Q: What is the target, and where does the binder sit?

A: It is a sigma-70 family RNA polymerase sigma factor from Bacillaceae, possibly a single domain. The binder, an antibody Fv, covers a mostly helical surface and neighboring loops.

Q: Here is the target: MEDKKYNSHITFEEIVKQNERRIYYQLHKLNIRDPHQEFYQEGLVAMWNAYETYQPDKGPMATYFNYTIRNRLIDLIRKKGRNRNG

And the starting antibody: VH: QVQLQQSGPGLVKPSQTLSLTCGISGDSVTSSHVSWNWLRQSPSRGLEWLGRTLYYVRWLNDYAVSMKSRITINPDTSRNQFSLQLNSVTPEDTAVYYCARVRRGKLEGGGGLDLVWGRGTLVTVSS VL: QSVLTQPPSASGTPGQRVTISCSGSSSNIGSNFVNWYQQVPGKPPKLLIYYNNYRASGVSDRFSGSKSGTSASLAISGLQSEDEADYYCEAWDSSLEEWVFGGGTKLTVL

Modelled complex:
Amino acid sequence: MEDKKYNSHITFEEIVKQNERRIYYQLHKLNIRDPHQEFYQEGLVAMWNAYETYQPDKGPMATYFNYTIRNRLIDLIRKKGRNRNG
Amino acid sequence: QVQLQQSGPGLVKPSQTLSLTCGISGDSVTSSHVSWNWLRQSPSRGLEWLGRTLYYVRWLNDYAVSMKSRITINPDTSRNQFSLQLNSVTPEDTAVYYCARVRRGKLEGGGGLDLVWGRGTLVTVSS
Amino acid sequence: QSVLTQPPSASGTPGQRVTISCSGSSSNIGSNFVNWYQQVPGKPPKLLIYYNNYRASGVSDRFSGSKSGTSASLAISGLQSEDEADYYCEAWDSSLEEWVFGGGTKLTVL
Repeated sequence: MEDKKYNSHITFEEIVKQNERRIYYQLHKLNIRDPHQEFYQEGLVAMWNAYETYQPDKGPMATYFNYTIRNRLIDLIRKKGRNRNG
Repeated sequence: QVQLQQSGPGLVKPSQTLSLTCGISGDSVTSSHVSWNWLRQSPSRGLEWLGRTLYYVRWLNDYAVSMKSRITINPDTSRNQFSLQLNSVTPEDTAVYYCARVRRGKLEGGGGLDLVWGRGTLVTVSS
Repeated sequence: QSVLTQPPSASGTPGQRVTISCSGSSSNIGSNFVNWYQQVPGKPPKLLIYYNNYRASGVSDRFSGSKSGTSASLAISGLQSEDEADYYCEAWDSSLEEWVFGGGTKLTVL
């Protein structure tokens, strides 16, 4: 049901409402502390990119959004690991 | 009618920061469904997307991976504009730089995808 | 790979149909929508086709786009002298996490 609205009439605000919980799910699953919402913001960027690039023939929208969000959060973890100061 | 007006210096010395500004008329930098983009074009690299900023509750930035270490895109709501800063430039950064407004909507009809480009600014990086 | 490949040039005579190819990989064209741009010398690029085959506002129905596998094609029917320009394909690359462009095709109308 969610997939039908994405491609024709859905706004980014509606995308966030329907999919924001996927960001929190990935934060929990990756054991990320996010006191300044840096990771949450990267999750929103991932949703914008997914909103722009999603094609229905590539699988369920939920799977695509989870994949895109997870990859972007992992990339941020790696960037912060390189730049860590004690 | 939306129009973008670019400004900034056309000559920058190596190791310095390239700074460009894109003024917006006919729209607001905080408009929904819109992202504010910088691109560049050179004979050696062709067209390159550098990054974008967009407003959703707060400002969100999305930079090309190859540029992340050197690029900043800043909105300015009081002047209704957005800027590009590219640090530590080299002659390989010589290009025509474009700002662009990308509006998203329905996949079909007049509200699908709409782009407005600035005129372009040639920036030469040379001693 | 991650770089989109276009022929460097193409040509036709008025009234002909020409096609411009764009070859990519599974991480870009194979997984994501293709956009096409027209650029007249001295001007910024202009969006022609988005999401593989939708025409941008004001674009003639002589322009059409298609995609199959990891390749895309722009077709121009009823070629006119005003179609002489550079043409670029673009797609999101999921591996690089950035937009990638083709090298461009210079179309000459003979």

How are the edits judged?

A: All structures and binding outcomes are computed, not measured. Each step is compared with the baseline, the best design so far. Numbering runs sequentially along each chain, without an antibody scheme.

Q: Is heavy-chain R52Y+R104E with light-chain S31G worse at binding than the start?

A: Yes, it is predicted to be far worse. Heavy-chain Arg52 normally hydrogen-bonds to target Asn49 and forms a salt bridge with target Glu52, which heavy-chain Arg104 also touches. Light-chain Ser31 bonds through its backbone to target Gln55. The variant cannot be placed reliably, but losing two positive charges beside a glutamate plausibly hurts.

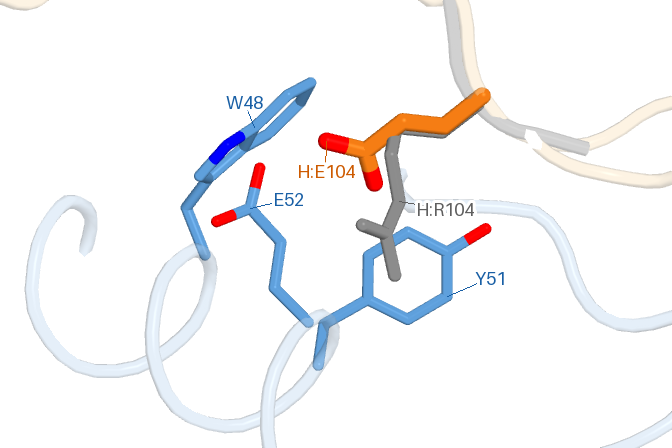
Heavy-chain R104E is overlaid on the earlier pose, with the old side chain gray, the new one orange, and target Trp48, Tyr51 and Glu52 blue. Here and below, any dashes link polar atoms that lie close in one sampled model; the description keeps to bonds found in a majority of the models.

Q: Is heavy-chain S35T neutral for binding?

A: No, it is predicted to help, and it joins the baseline. Serine only grazes target Trp48, whereas threonine packs against it, probably thanks to its extra methyl group.

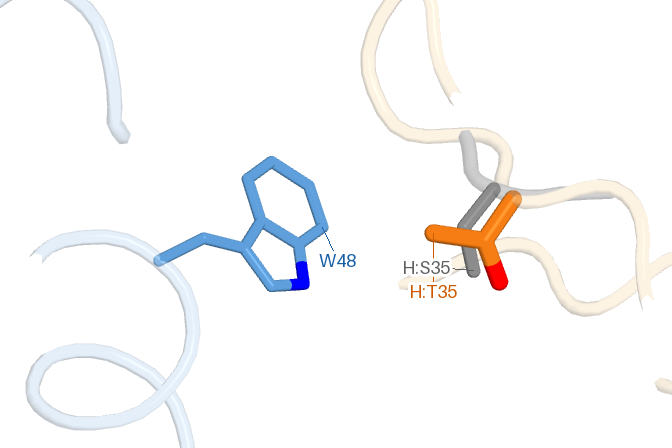
Heavy-chain S35T is shown with target Trp48.

Q: What does heavy-chain H33D+R104K+L107P do to the interaction?

A: It tightens the modelled interaction, and all three edits stay. Heavy-chain Asp33 keeps histidine's contact with target Thr11 and adds hydrogen bonds to target Tyr51 and the Phe12 backbone. Heavy-chain Lys104 retains target Tyr51 but loses Glu52, while heavy-chain position 107 remains peripheral. The new bonds may explain the gain, though no edit is isolated.

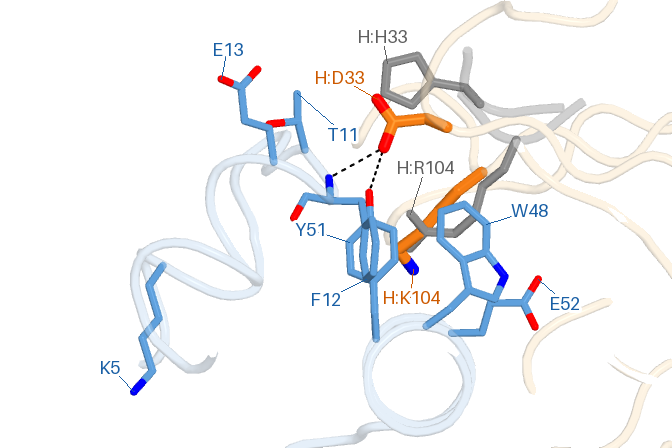
Heavy-chain H33D+R104K is shown with target Thr11, Phe12, Tyr51 and Glu52.

Q: Does heavy-chain L54Y bind worse than the baseline?

A: Yes, far worse in the prediction. Leucine rests against target Trp48, and tyrosine yields no dependable complex. Its hydroxyl-tipped ring may fit this nonpolar contact poorly.

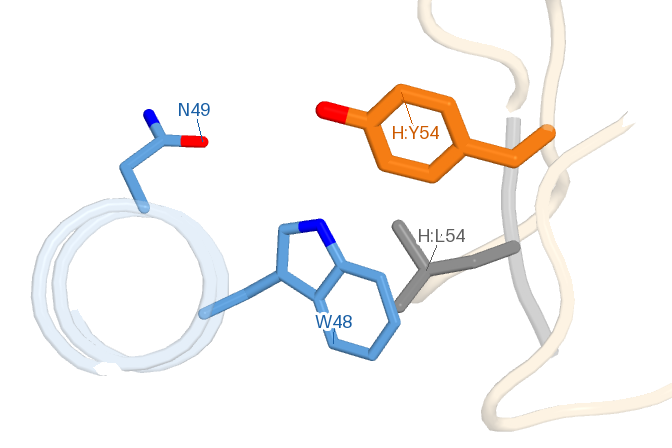
Heavy-chain L54Y is shown with target Trp48 and Asn49.

Q: Is heavy-chain T35Y+L54V a neutral change?

A: No, it is predicted to be highly detrimental. Both original residues lean on target Trp48, and the variant's placement is uncertain. Enlarging one while shortening the other may spoil the fit around that ring.

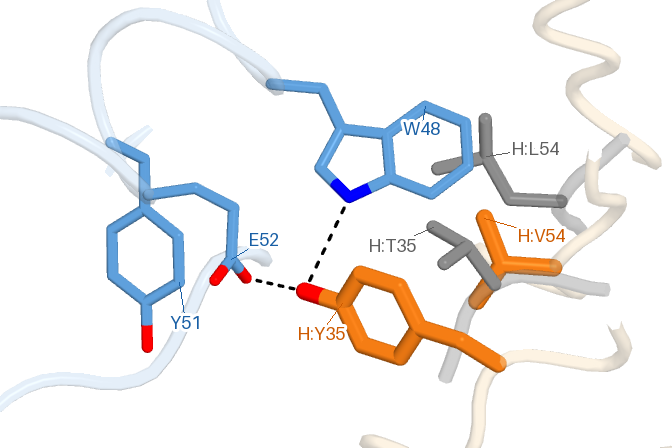
Heavy-chain T35Y+L54V is shown with target Trp48, Tyr51 and Glu52.

Q: Say what heavy-chain Y56I+L60I with light-chain E97G does.

A: It greatly loosens the predicted interaction, leaving no trustworthy pose. In the baseline, heavy-chain Tyr56 covers target Phe12, Glu13 and Val16, and heavy-chain Leu60 meets target Gln41 and Leu44. Removing light-chain Glu97 could ease repulsion from target Asp75, but sacrifices packing against target Arg72. Any of these edits could be responsible.

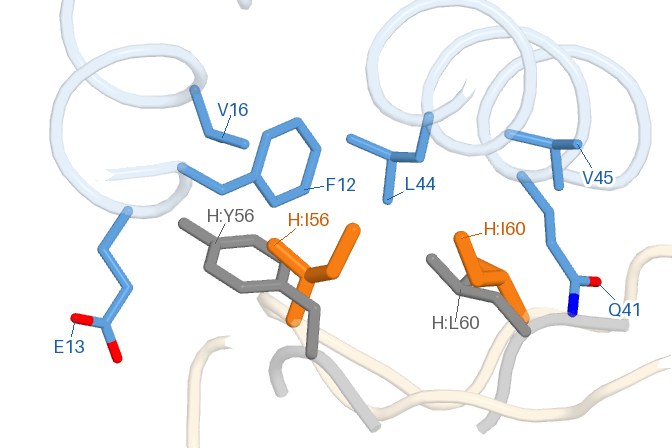
Heavy-chain Y56I+L60I is shown with target Phe12, Glu13, Val16, Gln41 and Leu44.

Q: Is heavy-chain T35P with light-chain S31A+W99Y worse than the baseline?

A: Yes, computed binding is worse. Heavy-chain Pro35 still meets target Trp48, light-chain Ala31 adds a backbone bond to target Gln55, and light-chain Tyr99 gains a hydrogen bond to target Glu52. However, heavy-chain Asp33 loses its bond to target Tyr51, perhaps because proline reshapes the loop.

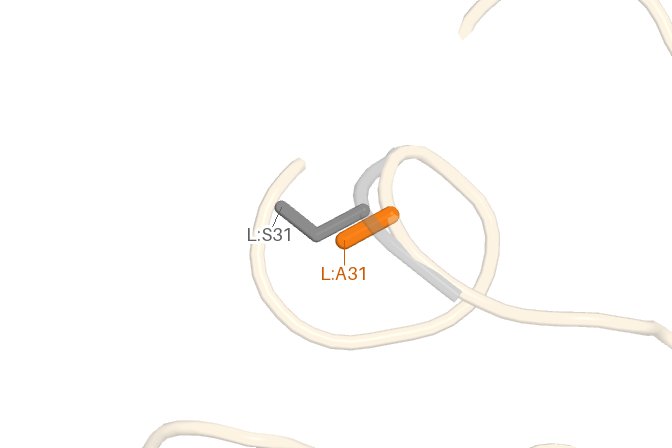
Light-chain S31A is shown, with no target residue near enough to draw.

Q: Is heavy-chain V34I+G111R with light-chain N32Q neutral?

A: No, it is predicted to be beneficial and becomes the baseline. Light-chain Gln32 hydrogen-bonds to target Tyr64, where the shorter asparagine reaches target Lys58. Neither heavy-chain edit adds a firm contact, and some packing disappears elsewhere, so the contacts do not clearly explain the gain.

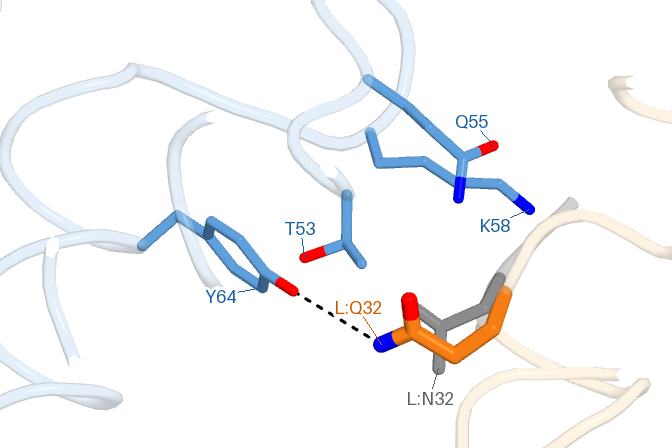
Light-chain N32Q is shown with target Thr53, Gln55, Lys58 and Tyr64.

Q: What does heavy-chain R111H with light-chain Q32S do?

A: It loosens the modelled interaction. Light-chain Ser32 trades the bond to target Tyr64 for a backbone bond to target Gln55, and heavy-chain His111 merely brushes target Asn7. Heavy-chain Asp33 also loses its bond to target Tyr51. Both losses may contribute.

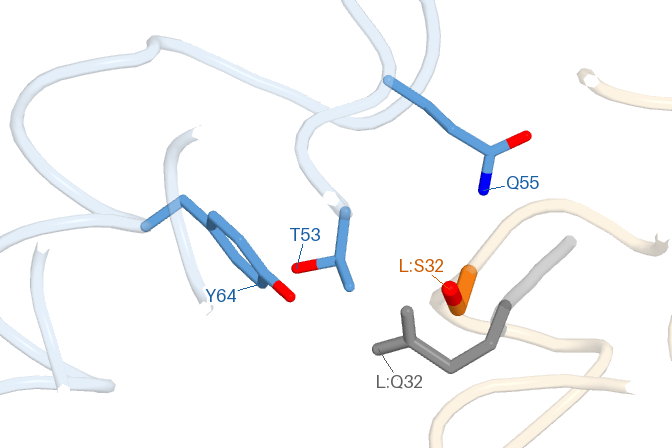
Light-chain Q32S is shown with target Thr53, Gln55 and Tyr64.

Q: Is heavy-chain Y56S worse at binding than the baseline?

A: Yes, it is expected to be worse. Tyrosine spans target Phe12, Glu13 and Val16, while serine reaches only Phe12. That patch seems to need a broad side chain.

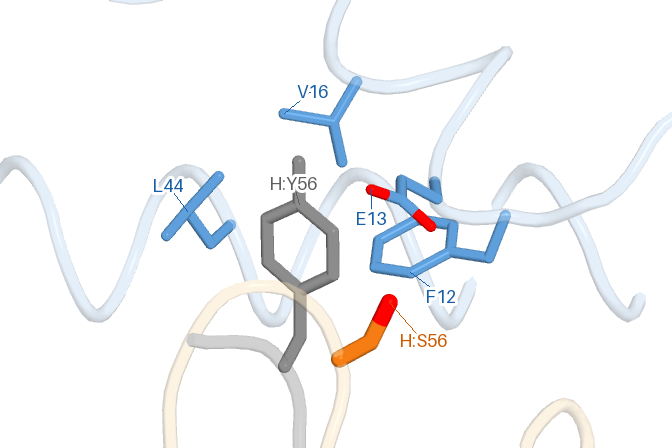
Heavy-chain Y56S is shown with target Phe12, Glu13, Val16 and Leu44.

Q: Is heavy-chain T35K+K106R+G109L neutral?

A: No, predicted binding falls sharply, with no reliable pose. Of the replaced residues, only Thr35 makes a firm contact, with target Trp48. A long, charged lysine may suit that spot badly, although the other edits could contribute.

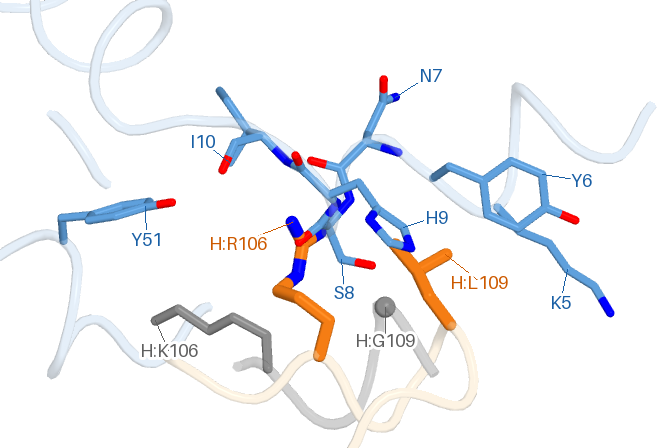
Heavy-chain K106R+G109L is overlaid on the earlier pose, with target Lys5 through Ile10 and Tyr51.

Q: Say what heavy-chain K106D with light-chain F33Y does.

A: It tightens the predicted interaction, and both edits carry forward. Where lysine skims target Ser8, heavy-chain Asp106 packs against target His9 and hydrogen-bonds to it, a natural pairing for a carboxylate. Light-chain Tyr33 preserves the contact with target Gln55. Heavy-chain Pro107 and Glu108 also settle against target Pro56, so the benefit may be distributed.

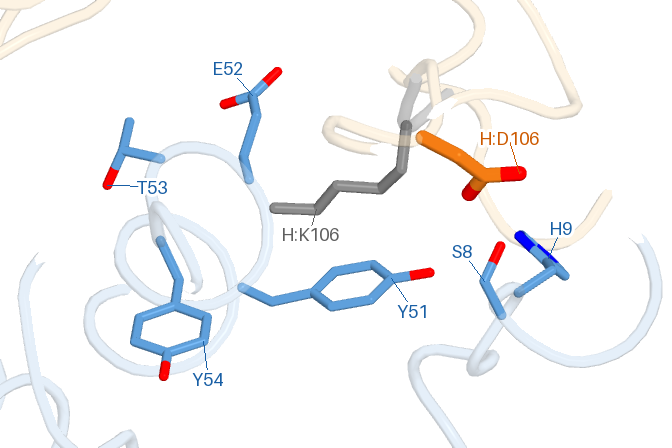
Heavy-chain K106D is shown with target Ser8, His9 and Tyr51 through Tyr54.

Q: Does heavy-chain L54F+Y56F+G112P bind worse than the baseline?

A: No, the predictions are comparable, and the baseline stands. Both phenylalanines preserve the earlier packing. Heavy-chain Pro112 gains target Tyr6, while heavy-chain Pro107 loses target Pro56. Since a ring fits at heavy-chain position 54 here, tyrosine's earlier trouble may lie in its hydroxyl.

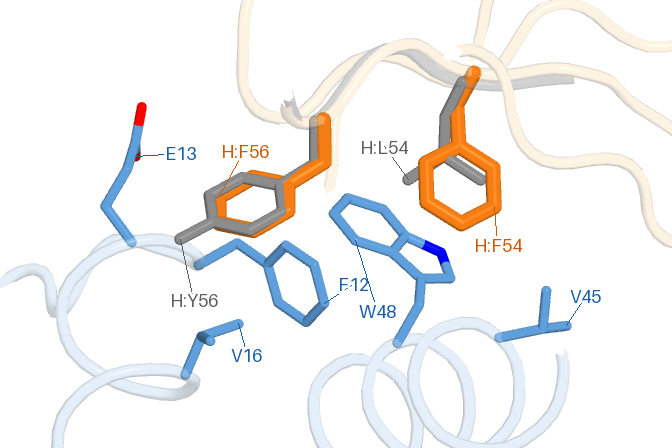
Heavy-chain L54F+Y56F is shown with target Phe12, Glu13, Val16, Val45 and Trp48.

Q: Is heavy-chain D33A+R52H+D106L neutral?

A: No, it is computed to be very detrimental, and the pose shifts. The edited positions lose their hydrogen bonds to target His9, Phe12, Asn49 and Tyr51, and the salt bridge to target Glu52. New packing by alanine and leucine apparently cannot replace them.

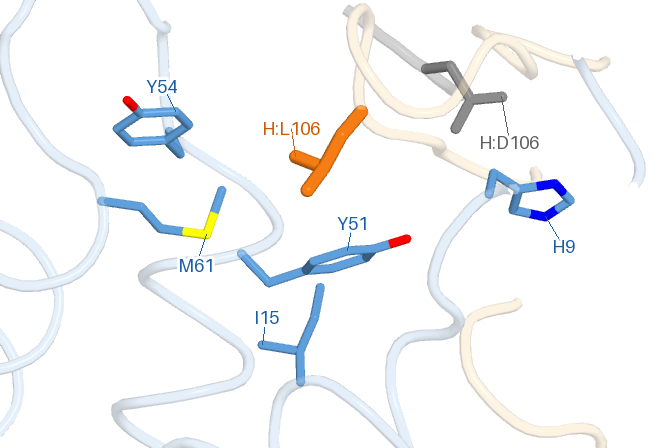
Heavy-chain D106L is shown with target His9, Tyr51 and Met61.

Q: What does heavy-chain L60G+E108D with light-chain Q32F do?

A: It greatly loosens the modelled interaction. Heavy-chain Gly60 gives up packing against target Leu44, and heavy-chain Asp108 leaves target Pro56 to bond with target Ser8. Light-chain Phe32 touches target Thr53 and Tyr64, but its ring cannot make glutamine's hydrogen bond. These effects cannot be separated.

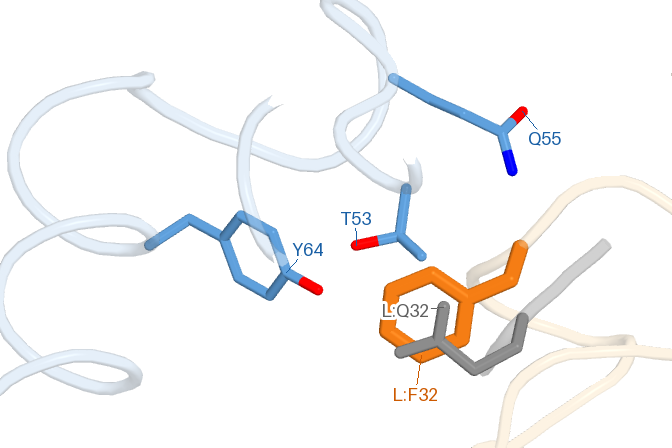
Light-chain Q32F is shown with target Thr53, Gln55 and Tyr64.

Q: Which design is best overall?

A: The one carrying heavy-chain H33D+V34I+S35T+R104K+K106D+L107P+G111R and light-chain N32Q+F33Y, predicted to bind far better than the start: VH: QVQLQQSGPGLVKPSQTLSLTCGISGDSVTSSDITWNWLRQSPSRGLEWLGRTLYYVRWLNDYAVSMKSRITINPDTSRNQFSLQLNSVTPEDTAVYYCARVRKGDPEGGRGLDLVWGRGTLVTVSS VL: QSVLTQPPSASGTPGQRVTISCSGSSSNIGSQYVNWYQQVPGKPPKLLIYYNNYRASGVSDRFSGSKSGTSASLAISGLQSEDEADYYCEAWDSSLEEWVFGGGTKLTVL

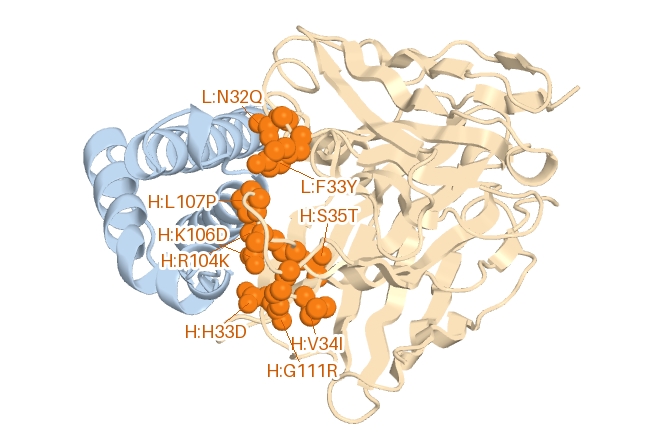
The final complex shows the target in pale blue, the binder in pale orange and the changed side chains as orange spheres.

Q: What does this target want from a binder?

A: The predictions favor close packing around target Trp48, from threonine at heavy-chain 35 and leucine, or possibly phenylalanine, at heavy-chain 54. They favor an aromatic ring at heavy-chain 56 across target Phe12, Glu13 and Val16, and probably heavy-chain Leu60 against target Leu44.

Grouped edits suggest that polar partners matter too: heavy-chain Asp33 for target Phe12's backbone and Tyr51, heavy-chain Arg52 for target Asn49 and Glu52, heavy-chain Asp106 for target His9, and light-chain Gln32 for target Tyr64. The predictions argue against removing those partners, placing tyrosine at heavy-chain 54, shrinking heavy-chain 56 to serine and, less certainly, putting bulky residues at heavy-chain 35.